A tryptophan, with its broad indole ring, sits in a helix of the DUF1064 domain-containing protein from Bacteroidales, at a site that also takes in several strands and loops. This protein was the target for a helical minibinder of 63 residues. All structures here were modeled, and the effects on binding are computed estimates that have not been tested experimentally.

Target sequence: MSLNKKMMQTKYFSNKIVTPFGKFDSKKEYYEFLRLKDMEKRGEISNLMLQPCFEIIPKLTKKVKVKLKTKVKYVDRVDEMAAHYTADFSYFLPNGQMVVCEVKSQGTILARDYPLRRKLVKQLFKKWNSEQGKEIYIFKEII

Starting binder: QTERERRRRALTAKVRARLFKFEPQLYFLRQMAASAKNSNLRKQYKRLIRQVVEEIQALLRAQ

Backbone model:
Amino acid sequence: MSLNKKMMQTKYFSNKIVTPFGKFDSKKEYYEFLRLKDMEKRGEISNLMLQPCFEIIPKLTKKVKVKLKTKVKYVDRVDEMAAHYTADFSYFLPNGQMVVCEVKSQGTILARDYPLRRKLVKQLFKKWNSEQGKEIYIFKEII
Amino acid sequence: QTERERRRRALTAKVRARLFKFEPQLYFLRQMAASAKNSNLRKQYKRLIRQVVEEIQALLRAQ
């Protein structure tokens, strides 16, 4: 019963893998998770996180005129929402470096905006590394 | 006296070096928490921040 049900759930989610640790977009992503989890158990990495999501473009605001009884006031309003990037994993190395990791899969290749989002993450990490004076933040693609 | 001062500076430098690796971890996690798109993610990042802070506190107590 349970084994057959797991097989049906995998089939229903079209290349998604349902596991005790959650859903993964591919077998490749799941195997990388297992490898990283084992590394965490051995102390080779720490703070392993799935689906880390962080801002790559901050929100844009604009001044909007508001009329009050006795004066005119300008207030901030949202003009454009922030843009976020979600990677497959993030973790810390013992030397203090941080890795954000993307496992390349058919879904990743087909995502229309992935090349742009990748460029933005790389620019952001370059800026942060420049501010730190050394290479701390690493963007990694597993092909 | 000079030898004691040199040993004290060396010990402080060793502690500072061990603490230095946590600074970029906290910076990243705080950025992620501050810009988290929902409360579940923000709570998760705050939990990771707390874990790092606890590691720092444990390191300081061991000195």

The starting binder had no reliably modeled position on the target. Each step mutated the running best, which was initially this sequence.

## Step 1: L48F

L48F, in the binder's second helix, was a probable improvement. The model now settled on a placement, with F48 resting against target loop residues N47 and M49. An aromatic ring offers more flat surface than leucine and plausibly suited the methionine, although there were no dependable earlier contacts to compare. The mutation was kept.

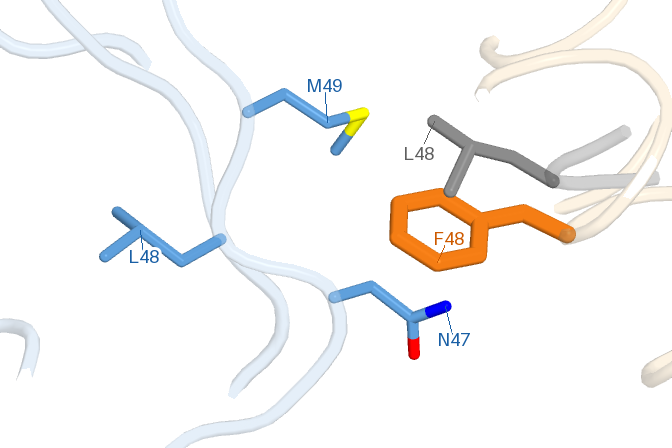
L48F beside target N47, L48 and M49, with the old side chain in gray, the new one in orange and target residues in blue. Only one of the repeated predictions is pictured each time, with dashes for its possible hydrogen bonds; a bond that most other predictions lack is treated as absent in the text.

## Step 2: P24N

The complex carrying P24N, in the binder's first helix, was predicted to bind less tightly than the running best. P24 had lain against target Q132 and I136, with a backbone hydrogen bond to target Y137. With asparagine, the placement became uncertain. Proline's rigid, nonpolar ring may have been steadying this version of the interface, and it stayed.

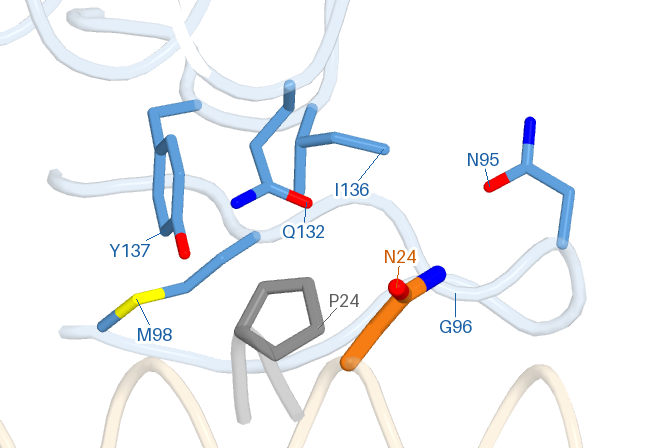
P24N with nearby target residues including Q132, I136 and Y137.

## Step 3: Y27F

With Y27F swapped into the first helix, the binder was expected to be stronger. Both rings leaned on target W128. Elsewhere, binder Q31 reached W128 and binder S35 reached target F54. Removing the hydroxyl perhaps let the helix sit more closely against this aromatic surface. F27 was carried forward.

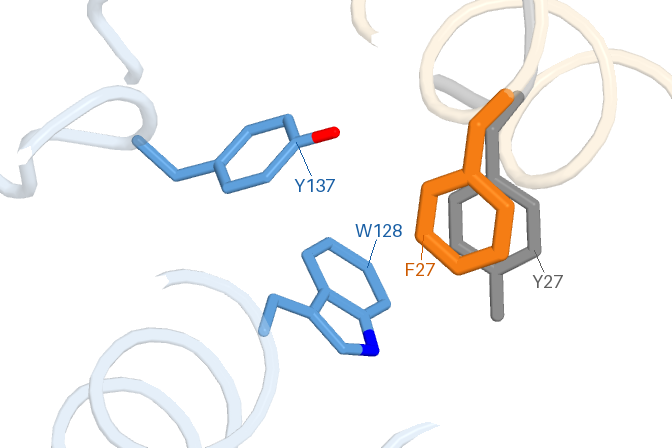
Y27F near target W128 and Y137.

## Step 4: F27W

For F27W, predicted binding decreased. The indole still met target W128, and new contacts formed: binder F28 with W128, binder F48 with target L48, and a hydrogen bond from binder Q51 to target N47. However, binder P24 lost its backbone bond to target Y137, and binder Q31 left W128. Since tyrosine had also trailed phenylalanine, a compact, wholly nonpolar ring seemed to fit best. F27 remained.

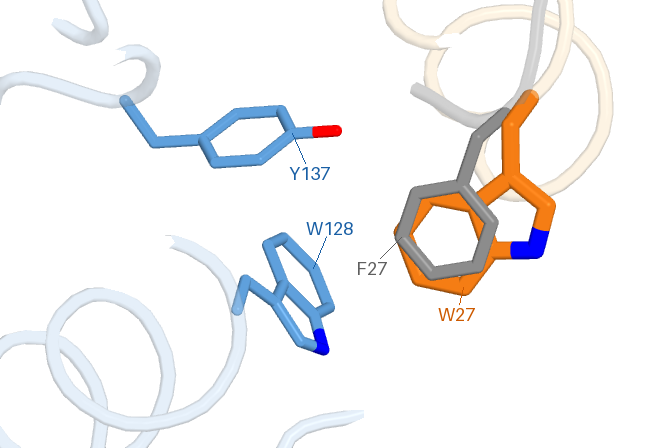
F27W near target W128 and Y137.

## Step 5: M32F

The variant with M32F, also in the first helix, was predicted to bind less avidly than the running best. Methionine had touched target M49 and P52, and phenylalanine extended this to F54 and S90. Meanwhile, binder F28 lost target S90 and picked up W128. The rigid ring may have crowded its neighbor, so its wider reach brought no net benefit. It was discarded.

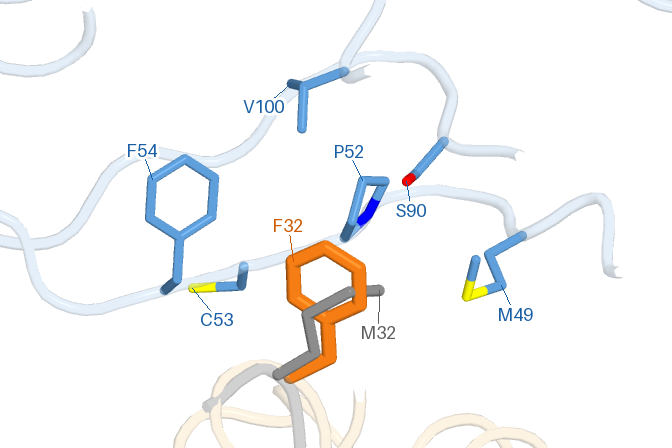
M32F among target M49, P52, F54 and S90.

## Step 6: Q25H, F27Y, M32F and L41M

Together, Q25H, F27Y, M32F and L41M sent predicted binding sharply downward. Previously, binder Q25 had met target F92 and M98, F27 had met W128, and M32 had met M49 and P52, while L41 in the second helix grazed target L50 and Q51. The variant could not be placed reliably. Y27 and F32 had each been the poorer choice before, but the loss could not be assigned to any one mutation. All were dropped.

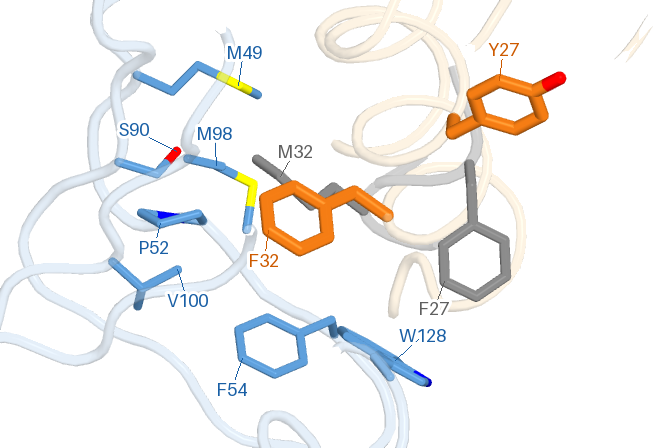
M32F and F27Y, with target residues including M49, P52, F54 and W128.

## Step 7: P24N

P24N, tried on the binder that now carried F27, was a probable improvement. Asparagine kept proline's contacts with target Q132 and I136, lay against Y137, and hydrogen-bonded to both Q132 and Y137. Binder F20 also gained target I136, and F27 gained Y137.

The only background difference from step 2 was Y27F. An amide can donate and accept hydrogen bonds, but needs well-positioned partners, and F27 may have allowed that geometry. N24 joined the running best.

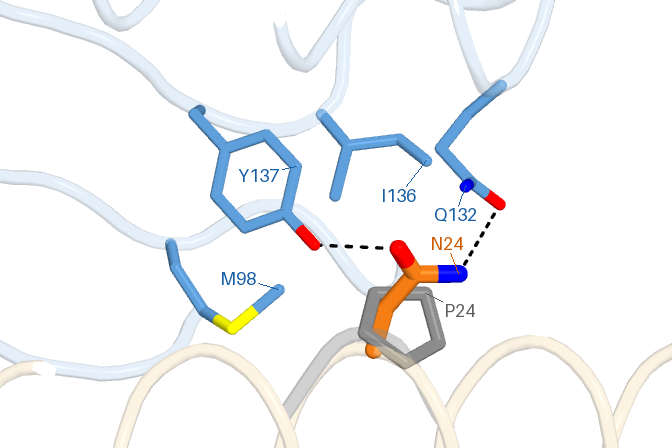
P24N near target M98, Q132, I136 and Y137.

## Step 8: L29K

The L29K complex was modeled as binding far less tightly than the running best. Leucine, on the first helix, had nestled against target M49 and F92, whereas the lysine variant had no dependable placement. Burying a charge against these greasy side chains was probably too costly. L29 was retained.

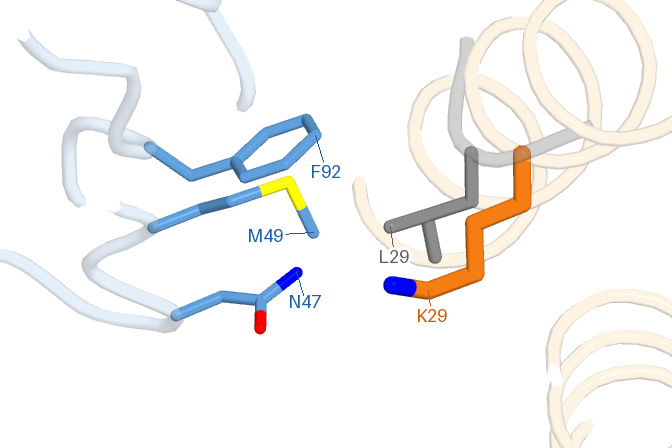
L29K near target N47, M49 and F92.

## Step 9: F28Y

Introducing F28Y gave a much weaker predicted binder. F28 had projected from the first helix into a largely hydrophobic patch of target strand residues: F54, S90, F92, M98, V100 and Y137. With tyrosine, the model no longer settled on an arrangement. In this background the added hydroxyl may have lacked room or a partner. F28 stayed.

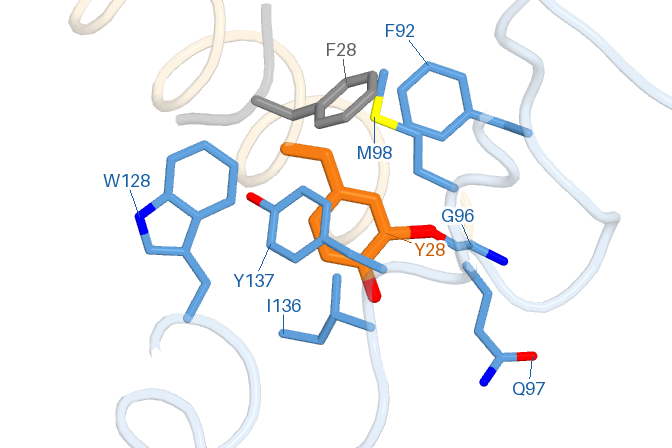
F28Y with target residues including F92, M98, W128 and Y137.

## Step 10: Q31I, M32V, S35G and L41K

Predicted binding increased with Q31I, M32V, S35G and L41K combined. In the first helix, I31 kept glutamine's contact with target W128 and added F54. V32 touched only target F54, where methionine had also reached M49 and P52. G35 merely brushed target C53, on which serine had rested. In the second helix, K41 lay against target Q51, firming up leucine's marginal contact.

Binder F20 gained target K134. Binder F28 lost target F54, K37 stopped packing against target T86, and Y45 lost its hydrogen bond to the backbone of target L50. Branched, nonpolar side chains plausibly suited F54 and W128, but this step could not apportion the credit. All four mutations were kept.

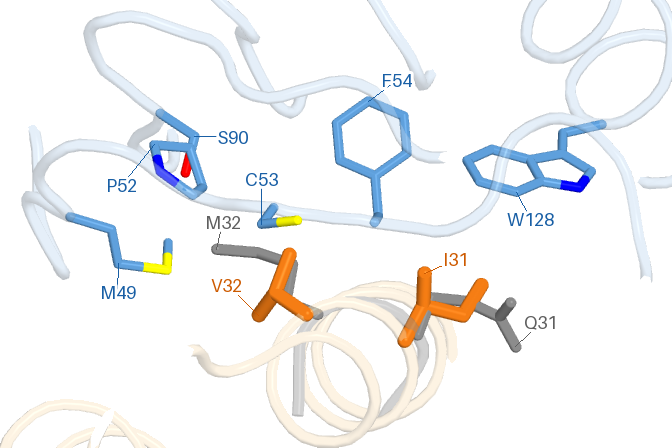
M32V and Q31I, with target residues including C53, F54 and W128.

## Step 11: V32M

The reversion V32M was expected to bind much less avidly than the running best. Methionine still touched target F54, but the binder shifted. Its F20 and N24 both lost target Q132, including the N24 hydrogen bond. Binder F28 gained target W128, and new hydrogen bonds joined binder Q25 to target N47 and the G35 backbone to target H84, without making up the loss.

This isolated valine's value in the new background. Together with M32F, it suggested that bulk at position 32 displaced the helix. V32 was retained.

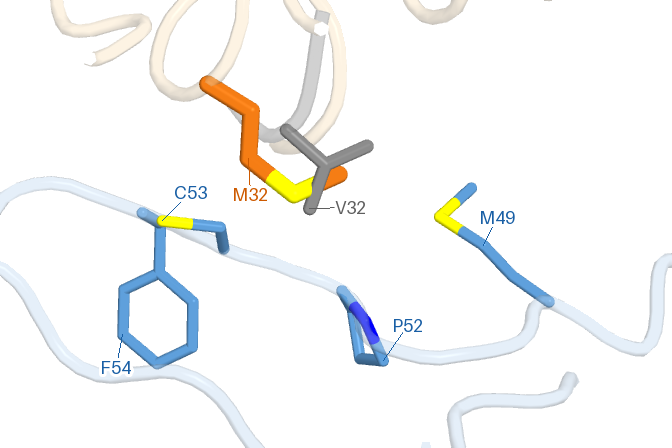
V32M near target M49, P52, C53 and F54.

## Step 12: N40R

For N40R, predicted binding moved neither clearly up nor down. Neither asparagine nor arginine at this second-helix position made lasting contact with the target, so the added charge presumably had nothing to engage. It was not adopted.

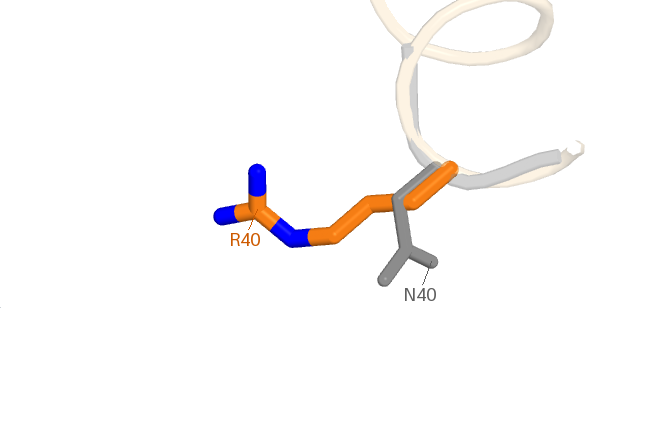
N40R, with no target residue close enough to be drawn.

## Step 13: A36L

A36L, in the binder's connecting loop, was a probable large impairment. Alanine had skimmed target C53, while leucine found no steady partner. Binder V32 gained target P52, but neighboring K37 lost both its contact with C53 and its hydrogen bond to target T86. The larger side chain may have rearranged the loop and pulled the lysine away. A36 stayed.

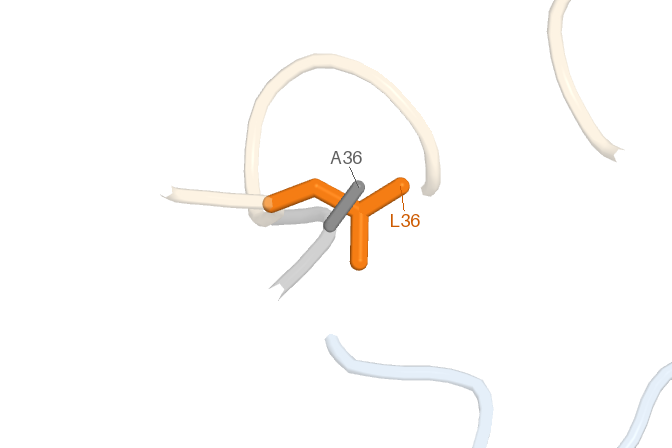
A36L, with no target residue near enough to appear.

## Step 14: Q25W

The Q25W complex was computed to bind less tightly than the running best. Tryptophan kept glutamine's contacts with target F92 and M98 and added N47 and M49. Binder K21 moved from target G96 to F92 and hydrogen-bonded to S46, while binder F20 traded target Q132 for G96. The hydrogen bond from binder N24 to Q132 disappeared. As in step 11, extra bulk seemed to draw the helix away from Q132, and the mutation was dropped.

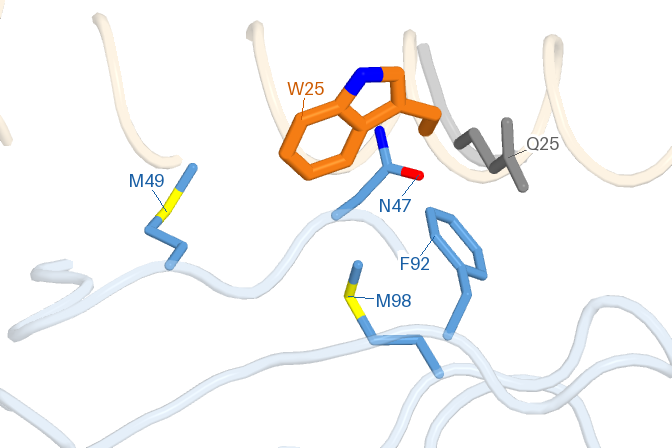
Q25W among target N47, M49, F92 and M98.

## Step 15: F28Y

With F28Y swapped into this later background, the binder was predicted to bind about as well as the running best. Tyrosine preserved the contacts with target S90, F92, M98 and V100, exchanged Y137 for M49, and hydrogen-bonded to S90. Binder L29 lost target M49. The mutations of step 10 may have made room for the hydroxyl to find a partner, offsetting its burial. With no clear gain, F28 was kept.

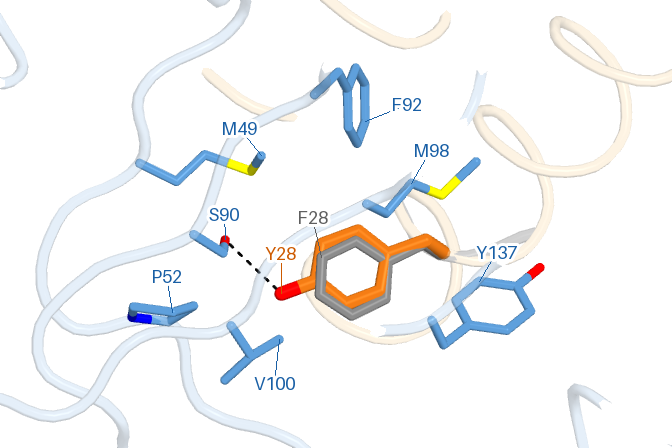
F28Y with target residues including M49, S90, F92 and Y137.

## Step 16: F20K, F28Q, K37R and Q51F

The variant with F20K, F28Q, K37R and Q51F was expected to bind far less avidly than the running best. Binder F20, in the first helix, had covered target Q132, K134 and I136, and F28 had filled the strand patch. K37 had engaged target C53 and T86, while binder Q51, in the second helix, only grazed target N47. No reliable placement survived. Replacing two interface rings with polar side chains was a plausible cause, though none of these mutations was tested alone. None was kept.

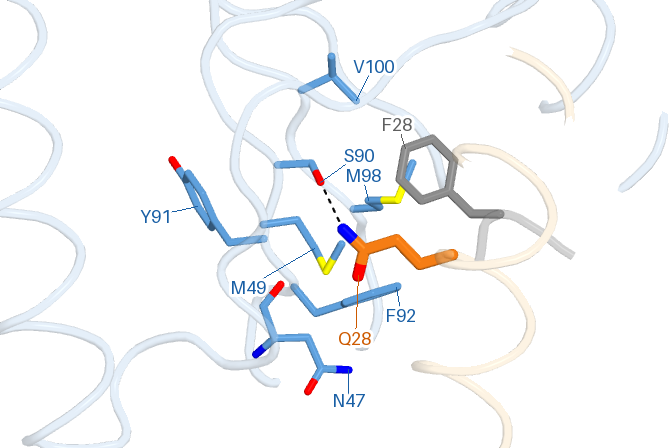
F28Q with target residues including S90, F92, M98 and V100.

## What the target wanted

The overall best was the design from step 10, carrying P24N, Y27F, Q31I, M32V, S35G, L41K and L48F. It had a confidently modeled interface and far better predicted binding than the start.

Final binder: QTERERRRRALTAKVRARLFKFENQLFFLRIVAAGAKNSNKRKQYKRFIRQVVEEIQALLRAQ

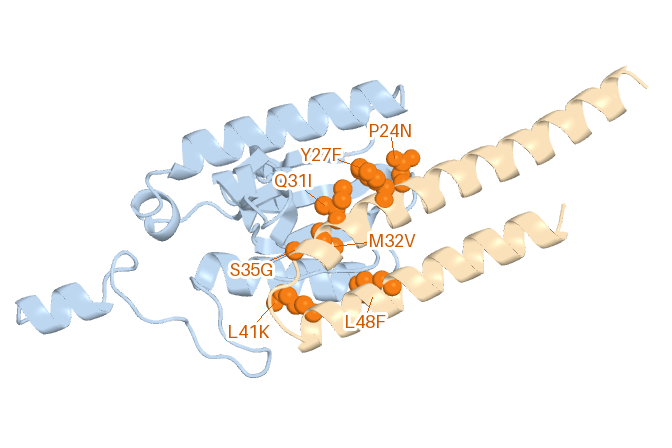
The whole final complex, with the target in pale blue, the binder in pale orange and side chains that differ from the start as orange spheres.

The predictions favored a hydrophobic face on the binder's first helix: F28 on the strand patch around target F92, M98 and V100, F27 against W128 and Y137, L29 against M49 and F92, and I31 with a small V32 against F54. At one end, they favored the N24 amide bonding to target Q132 and Y137, provided F27 was present, with binder F20 covering I136 nearby. At the other, a small A36 preserved K37's hold on target C53 and T86. The second helix contributed aromatic Y45 and F48 at target M49, and K41 at target Q51.

The predictions disfavored charge at binder position 29, tyrosine or tryptophan at 27, and added bulk at 25, 32 or 36. Tyrosine at 28 was at best neutral. Above all, they favored side chains that fitted without disturbing their neighbors over larger ones that simply touched more of the target.